# Minibinder mutations against a Stage 0 sporulation protein A homolog

The target is a Stage 0 sporulation protein A homolog from Eubacteriales.

Target sequence: MGDEALRLIRVAIVEDDPKAVELLRSYLDRYEKSAGVTVEVTVYADGAEAVECYTPIYDVLLLDIEMPHLDGMSAAGRIRAVDPDVIMIFITNMAKYAIKGYEVGALDFVLKPVSYFAFALKMDKVVATLQSREQRSLLVPTEDGMLRLSTHGITYIEVIDHQLQIHTAGRVYTMPGTLSGMEETLAGANFARCNKGYLVNLRHVAEIKGNFAVVGGEQLLISRRRREEFLAAVAAYYGGGGR

Starting binder: HRRFDRVRRVIRAMMRENPGNPEFRAFLQRILDAIDNFRDGGDDFRRFIRSLIRPLRAALDRLQQSMDSDDDDERKFRRVQYLREIIYLLRAML

Predicted starting complex, target first:
Amino acid sequence: MGDEALRLIRVAIVEDDPKAVELLRSYLDRYEKSAGVTVEVTVYADGAEAVECYTPIYDVLLLDIEMPHLDGMSAAGRIRAVDPDVIMIFITNMAKYAIKGYEVGALDFVLKPVSYFAFALKMDKVVATLQSREQRSLLVPTEDGMLRLSTHGITYIEVIDHQLQIHTAGRVYTMPGTLSGMEETLAGANFARCNKGYLVNLRHVAEIKGNFAVVGGEQLLISRRRREEFLAAVAAYYGGGGR
Amino acid sequence: HRRFDRVRRVIRAMMRENPGNPEFRAFLQRILDAIDNFRDGGDDFRRFIRSLIRPLRAALDRLQQSMDSDDDDERKFRRVQYLREIIYLLRAML
Repeated sequence: MGDEALRLIRVAIVEDDPKAVELLRSYLDRYEKSAGVTVEVTVYADGAEAVECYTPIYDVLLLDIEMPHLDGMSAAGRIRAVDPDVIMIFITNMAKYAIKGYEVGALDFVLKPVSYFAFALKMDKVVATLQSREQRSLLVPTEDGMLRLSTHGITYIEVIDHQLQIHTAGRVYTMPGTLSGMEETLAGANFARCNKGYLVNLRHVAEIKGNFAVVGGEQLLISRRRREEFLAAVAAYYGGGGR
Repeated sequence: HRRFDRVRRVIRAMMRENPGNPEFRAFLQRILDAIDNFRDGGDDFRRFIRSLIRPLRAALDRLQQSMDSDDDDERKFRRVQYLREIIYLLRAML
């Protein structure tokens, strides 16, 4: 049962103009067909309604910044206070408001009048972000059941006797699987193979020391076969690619 | 008691990967014997376990320094992995 195509995207539109809502609905319908996703849309006619009725069930908010009573920036701030994860796209006729969007962690903005092409590009970014987030945590078995483990805390993963060992600063977790399968699961999370036995989180590479990557206080051998590609990945990550 | 089963298994696996090194195997056997004879939480037990970390880390470092990046010696690679795991599990007892 795969979720790679994001079977359902829950969108909230915060917009007081019925014509703007109709346009966005038509664009989402068109995007649904072209991108192969399913979109569920909820509409809030003003920011106060959106804040008052808000529950953290949405994947993305499309917010018009200029609304009566409670403007979109105020609504965004209050929603972000209770939902740190929802993706926010601002719809505005003034590019200067894009700067204030980073204060609430907005992903991007769309300038009015909204063209389908500009809208679809932002939706592609939303889909990519959601897909990356599904790879931001890993379910690992423990004595007491399943634990959701943040990939940011994983230093490296190795295979010993056909079992994966997932290293963190505090503990090592064991689960069945292959490094190839895990590499696929963690695609986009800045992991790279330095060896047939190691899958390394580039965030945790402290230094390269001869033929070794120093990761989580351990020296992991870099095989000659993988050296060029691995070092390129490290350089790309620390050269500004891995924010 | 049962929390030590994993470290016992890894130590025995390390012993199997060192058939021609009786001195190291005897050292590993002493660790197994100590684990079997000590009750959790004793000062003597913790002192003994703590005394093992430095020699084991030195052995790990020497083994790693002997590895060639083109070396496909699976036994040597497994010994590195087992030794690292032994050190991890022993530290968890402190």

All structures and changes in binding described here come from prediction, not experiment.

## Trial 1: Ser66Thr, Ser69Gly

With Ser66Thr and Ser69Gly, the binder ranks higher than the starting design and becomes the incumbent, the best so far. Position 66, in helix 3, makes no lasting target contact either way. In the following loop, Gly69 gives up serine's packing on target Asn211 but keeps the backbone hydrogen bond to target Arg224. Glycine may let the loop settle more easily, though the contacts show no obvious gain.

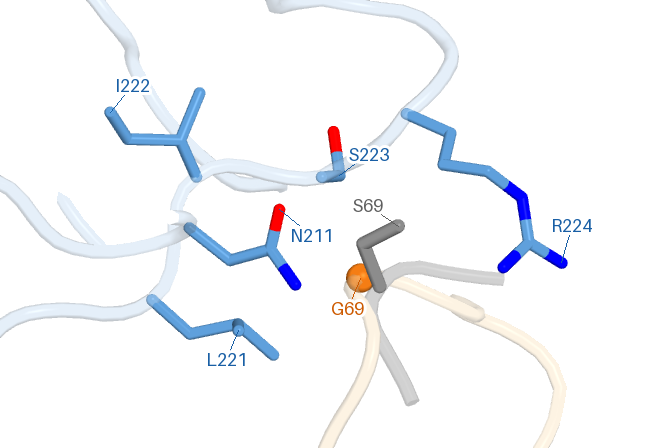
Ser69Gly near target Asn211 and Arg224, with the old side chain gray, the new one orange and target residues blue. These views use one predicted model apiece and draw its polar contacts as dashes; the text counts only contacts that most of the models share.

## Trial 2: Gly69Asp, Phe77Trp, Tyr82Lys, Glu85Arg

Gly69Asp, Phe77Trp, Tyr82Lys and Glu85Arg are strongly disfavored by the calculation, which finds no reliable binding mode. Besides loop residue Gly69, they replace helix 4 contacts: Phe77 with target Asn195, Gly197 and Tyr198, Tyr82 with target Ile160 and Asp161, and Glu85 with target Gln165. Tryptophan may be too bulky here, but no single mutation can be blamed.

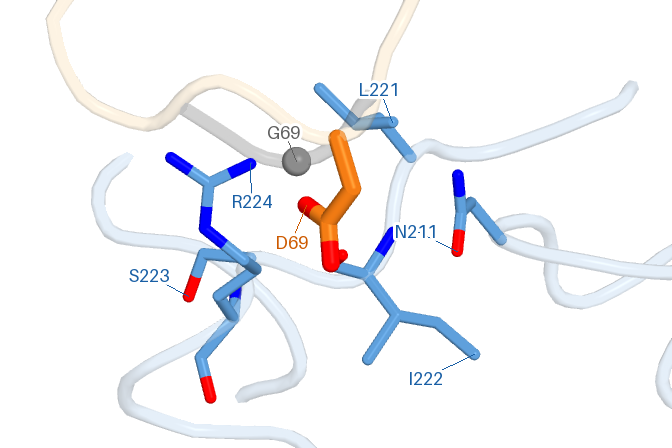
Gly69Asp, overlaid on the earlier pose, near target Asn211 and Arg224.

## Trial 3: Arg6Ile, Glu74Pro

Predicted binding is much weaker with Arg6Ile and Glu74Pro, and the binder cannot be placed with confidence. In the incumbent, Arg6 of helix 1 only grazes target Gln165, and Glu74 only grazes target Lys196. Such faint contacts hardly explain the drop; proline may instead distort the start of helix 4.

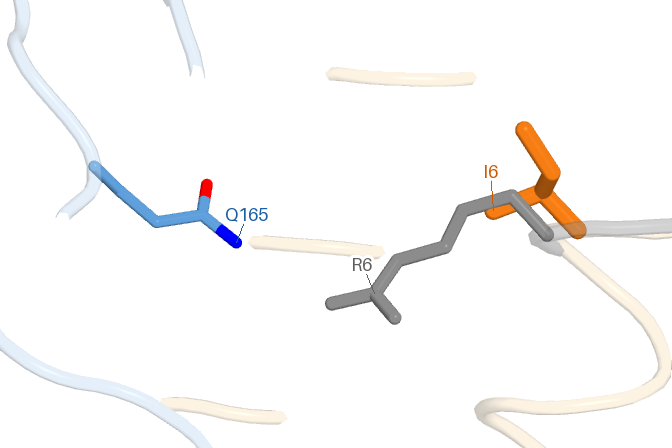
Arg6Ile, overlaid on the earlier pose, beside target Gln165.

## Trial 4: Asp68Thr, Glu74Asp, Phe77Val, Tyr82Arg

The variant carrying Asp68Thr, Glu74Asp, Phe77Val and Tyr82Arg is predicted to bind more tightly and becomes the incumbent. Asp74 forms a salt bridge with target Lys196, which glutamate was hardly reaching. Arg82 still packs against target Ile160 and turns tyrosine's hydrogen bond with target Asp161 into a salt bridge. The smaller Val77 leaves target Asn195 and Gly197, keeps Tyr198 and picks up Leu221.

In the loop, Thr68 loses aspartate's salt bridge and backbone hydrogen bond to target Arg224. Better charge pairing and nonpolar fit along helix 4 plausibly outweigh that loss, though the credit is shared.

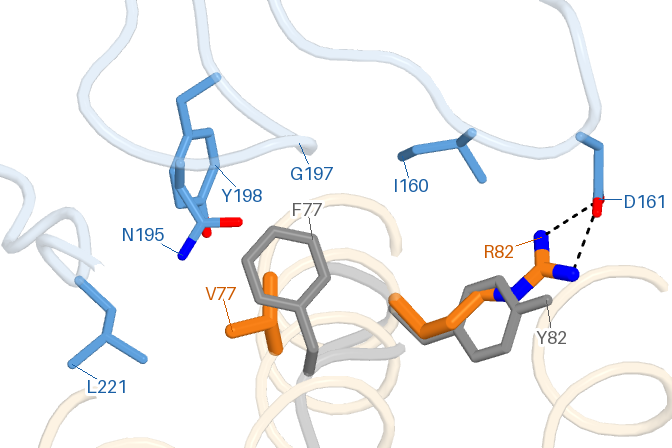
Phe77Val and Tyr82Arg among target Ile160, Asp161, Tyr198 and Leu221.

## Trial 5: Gln64Met, Asp70Ile

Gln64Met with Asp70Ile ranks lower. In helix 3, Met64 packs against target Phe212 and Gln219 but cannot make glutamine's hydrogen bond to the Gln219 backbone. In the loop, Ile70 gives up the salt bridge to target Arg224, and binder Arg57 also loses its bridge to target Glu218. The combined losses, or a greasy side chain beside a charged one, may account for the result.

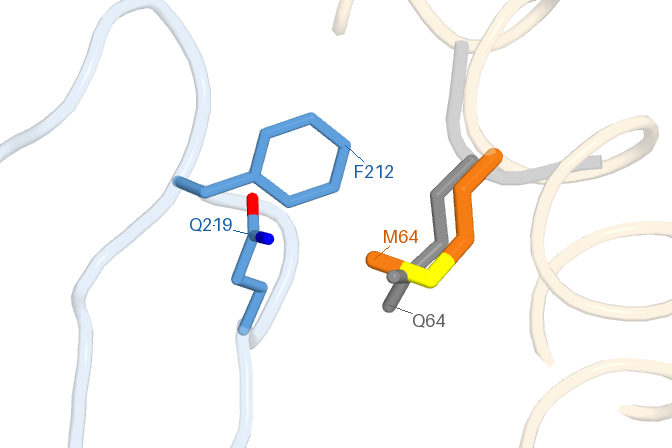
Gln64Met beside target Phe212 and Gln219.

## Trial 6: His1Ser, Gln64Leu

His1Ser and Gln64Leu leave predicted binding about the same, so the incumbent stays. The binder's first residue has no stable target contact in either form. Like methionine, Leu64 trades the hydrogen bond for packing on target Phe212 and Gln219. That bond therefore seems dispensable, and its loss alone is unlikely to explain trial 5.

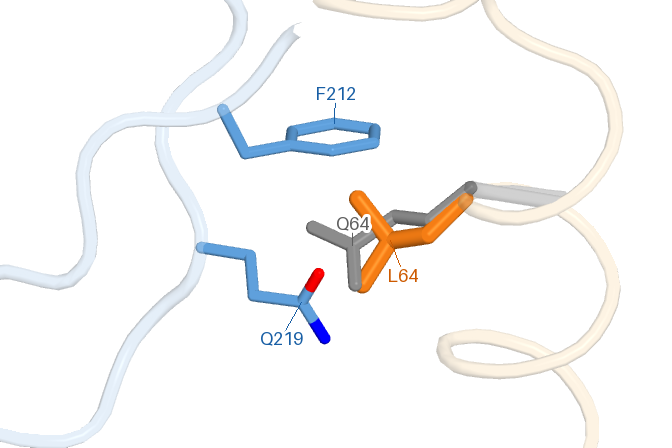
Gln64Leu beside target Phe212 and Gln219.

## Trial 7: Asp70Ser, Tyr88His

The calculation ranks Asp70Ser with Tyr88His about level with the incumbent, and neither is kept. Ser70 loses the salt bridge to target Arg224, while binder Thr68 gains a hydrogen bond to that arginine. In helix 4, His88 still rests on target Val172 but loses tyrosine's bond to its backbone and the packing on target Arg171. Binder Glu85 gains a hydrogen bond to target Gln165, so gains and losses may cancel.

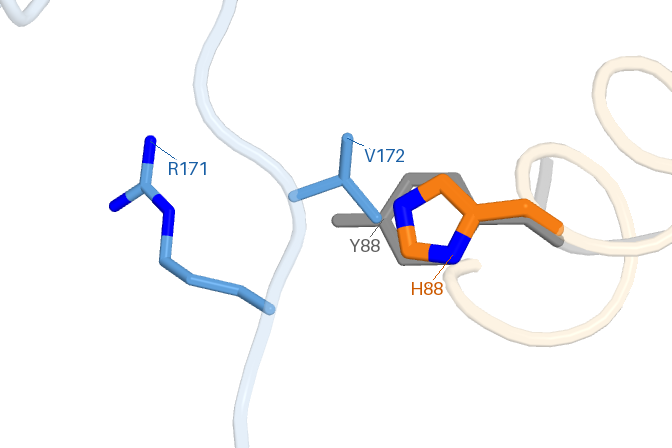
Tyr88His beside target Arg171 and Val172.

## Trial 8: Asp74Gln, Arg84Val

With Asp74Gln and Arg84Val, the binder is predicted to bind far worse and has no dependable pose. Asp74 was paired with target Lys196. Arg84, in helix 4, was bridging target Glu158 and Glu218 and hydrogen bonding to Tyr156 and the Gln219 backbone. Valine has neither the reach nor the charge for this acidic patch, making it the likelier cause.

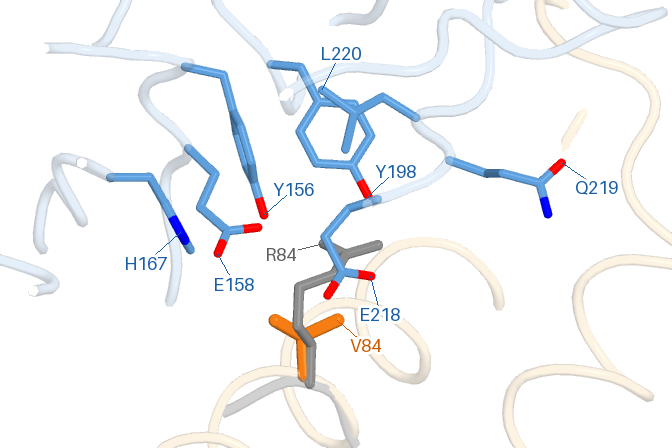
Arg84Val, overlaid on the earlier pose, facing target Tyr156, Glu158 and Glu218.

## Trial 9: Asp70Asn, Asp74Asn

Asp70Asn and Asp74Asn make little difference to the ranking and are not carried forward. Asn70 replaces the salt bridge to target Arg224 with a hydrogen bond and packing, and the binder's Thr68 backbone bonds there too. Asn74 only brushes target Lys196. Neither charge appears essential, which points further to Arg84Val in trial 8.

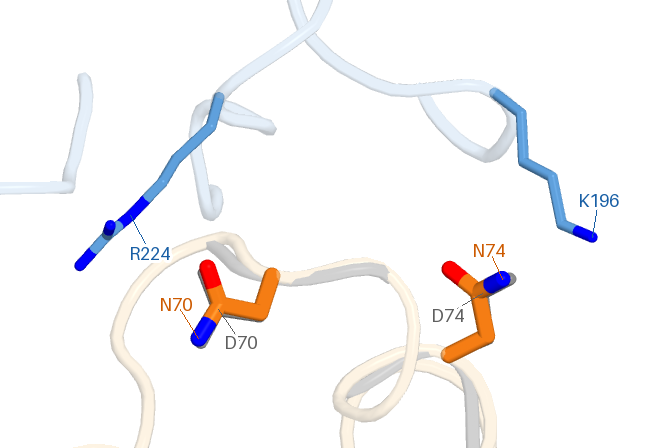
Asp70Asn and Asp74Asn with target Arg224 and Lys196.

## Trial 10: Arg78His, Gln81Lys, Arg84Lys, Tyr88Ser

Arg78His, Gln81Lys, Arg84Lys and Tyr88Ser together rank far lower, with no trustworthy pose. All lie in helix 4. Arg78 was paired with target Asp161, and Tyr88 covered target Val172. Gln81 was hydrogen bonding to target Glu158 and the backbones of Val159 and Gly197. Lysine keeps the charge at 84 but lacks arginine's broad hydrogen-bonding head, which may matter, though this trial cannot isolate it.

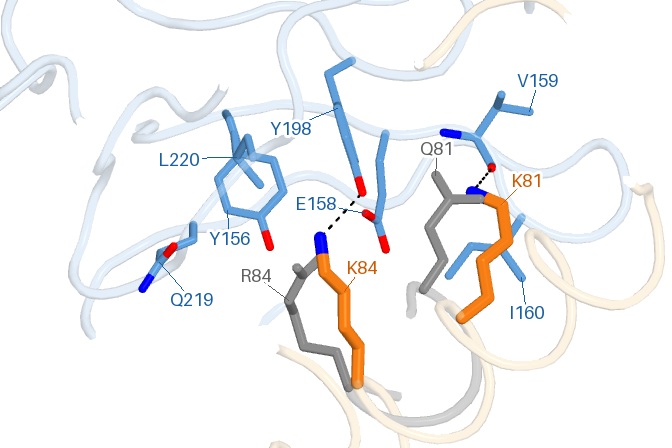
Arg84Lys and Gln81Lys near target Tyr156, Glu158, Ile160 and Tyr198.

## Trial 11: Val10Ser, Asp70Ser

Val10Ser with Asp70Ser is favored by the calculation and gives a new incumbent. Position 10, in helix 1, has no persistent target contact, and Ser70 again loses the salt bridge to target Arg224. Elsewhere, binder Met67, Gln81 and Glu85 gain packing on target Phe212, Glu158 and Ile160 respectively, while Gln81 loses its bond to the target's Val159 backbone. A small shift in seating may be responsible; the mutated residues' own contacts do not explain the gain.

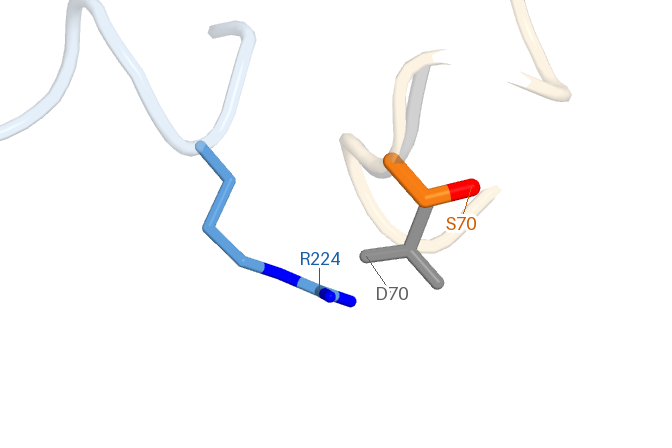
Asp70Ser beside target Arg224.

## Trial 12: Gln64Tyr, Asp73Ile, Val77Met, Arg82Tyr

Predicted binding is far weaker after Gln64Tyr, Asp73Ile, Val77Met and Arg82Tyr, and the pose is uncertain. Gln64 was lying against target Phe212, Asp73 and Val77 against target Leu221, and Arg82 was paired with target Asp161. Tyrosine at 82 gave a defined pose in earlier designs, so crowding around Phe212 and Leu221 seems a likelier explanation.

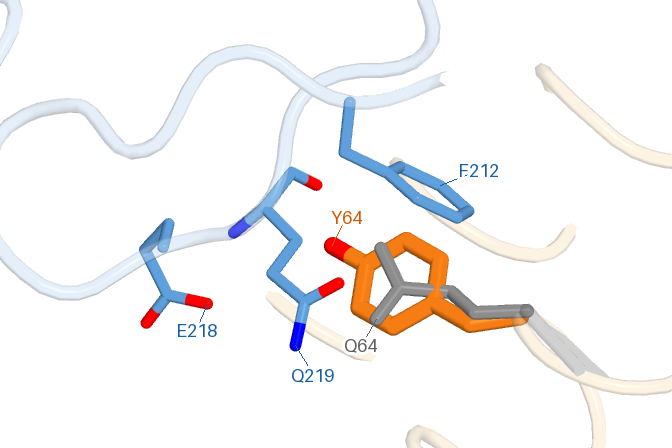
Gln64Tyr, overlaid on the earlier pose, near target Phe212, Glu218 and Gln219.

## Trial 13: Gly69Glu, Asp71His, Asp73Glu, Arg84Gln

The calculation heavily disfavors Gly69Glu, Asp71His, Asp73Glu and Arg84Gln, settling on no clear placement. The mutations enlarge Gly69 beside target Arg224 and Asp73 beside target Leu221, and remove the charge that paired Asp71 with target Arg225. Neutral Gln84 cannot form salt bridges with target Glu158 and Glu218, a probable contributor.

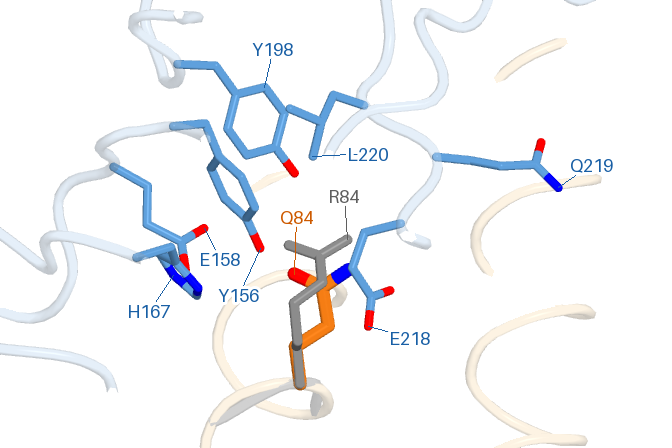
Arg84Gln, overlaid on the earlier pose, facing target Tyr156, Glu158 and Glu218.

## Trial 14: Arg6Phe, Tyr88Arg

The Arg6Phe, Tyr88Arg variant is predicted to bind more weakly. In this incumbent, Arg6 hydrogen bonds to target Gln165 and Thr174, whereas Phe6 makes no lasting contact. Arg88 still packs against target Val172 but bonds to Gln165 instead of the Val172 backbone. Binder Arg84 also switches from target Tyr156 to Tyr198. Since His88 was tolerated without that backbone bond, losing Arg6 may matter more.

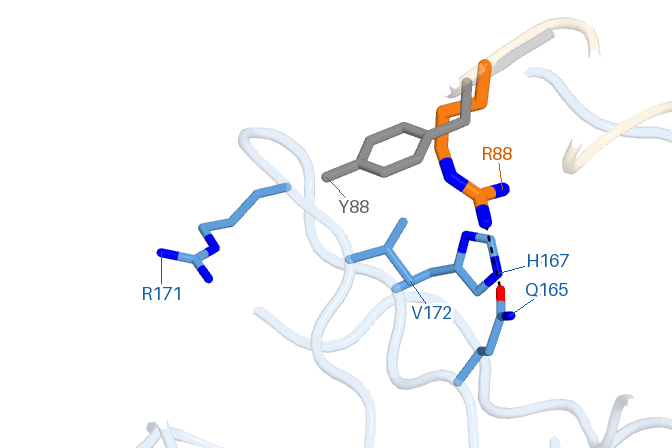
Tyr88Arg among target Gln165, His167, Arg171 and Val172.

## Trial 15: Gly69Phe, Val77Tyr, Gln81Tyr, Glu85Trp

Gly69Phe, Val77Tyr, Gln81Tyr and Glu85Trp rank much lower and yield no convincing pose. Each puts an aromatic ring where a smaller residue met the target: Gly69 at Arg224, Val77 at Tyr198 and Leu221, Gln81 at Glu158 and Gly197, and Glu85 at Ile160. The combined bulk and the loss of glutamine's hydrogen bonds probably spoil the fit.

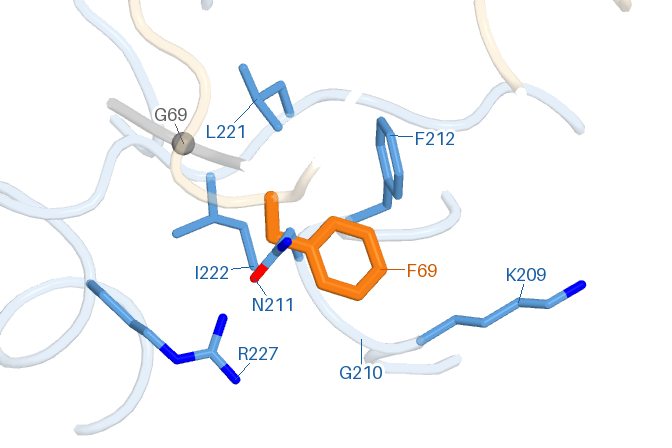
Gly69Phe, overlaid on the earlier pose, near target Asn211, Phe212 and Leu221.

## The final design

The best design is that of trial 11, which is predicted to bind far better than the start, in a confidently modelled pose. It carries Val10Ser, Ser66Thr, Asp68Thr, Ser69Gly, Asp70Ser, Glu74Asp, Phe77Val and Tyr82Arg.

Final binder: HRRFDRVRRSIRAMMRENPGNPEFRAFLQRILDAIDNFRDGGDDFRRFIRSLIRPLRAALDRLQQTMTGSDDDDRKVRRVQRLREIIYLLRAML

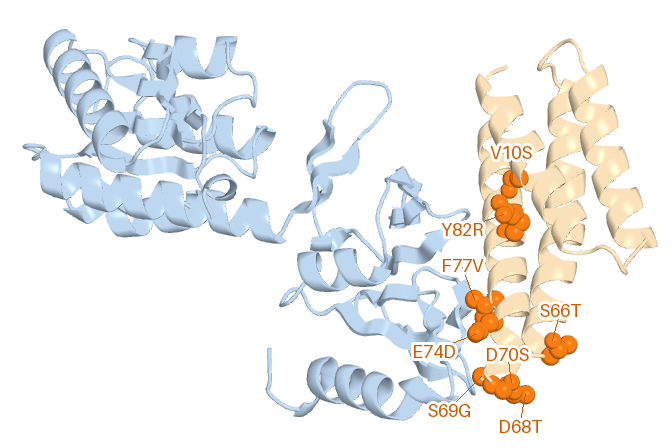
The final complex, with the target pale blue, the binder pale orange and side chains that differ from the start as orange spheres.

## What the predictions favor

Helix 4 carries most of the interface. The predictions favor Arg84 between target Glu158 and Glu218, with Gln81 hydrogen bonding alongside. Every variant replacing either ranks far lower, though always with other mutations present. They also favor the combination of a compact nonpolar Val77 against target Tyr198 and Leu221, Arg82 opposite target Asp161, and Asp74 opposite target Lys196, where asparagine is tolerated.

Around this core, the preferred design has a small Gly69 and polar residues at 68 and 70 by target Arg224, Asp71 by target Arg225, and Arg6 by target Gln165 and Thr174. Position 64 accepts glutamine or leucine against target Phe212, and position 88 accepts tyrosine or histidine against target Val172.

The calculation disfavors combinations that remove Arg84, put proline at 74, or add bulk at the binder's positions 69, 77 and 81.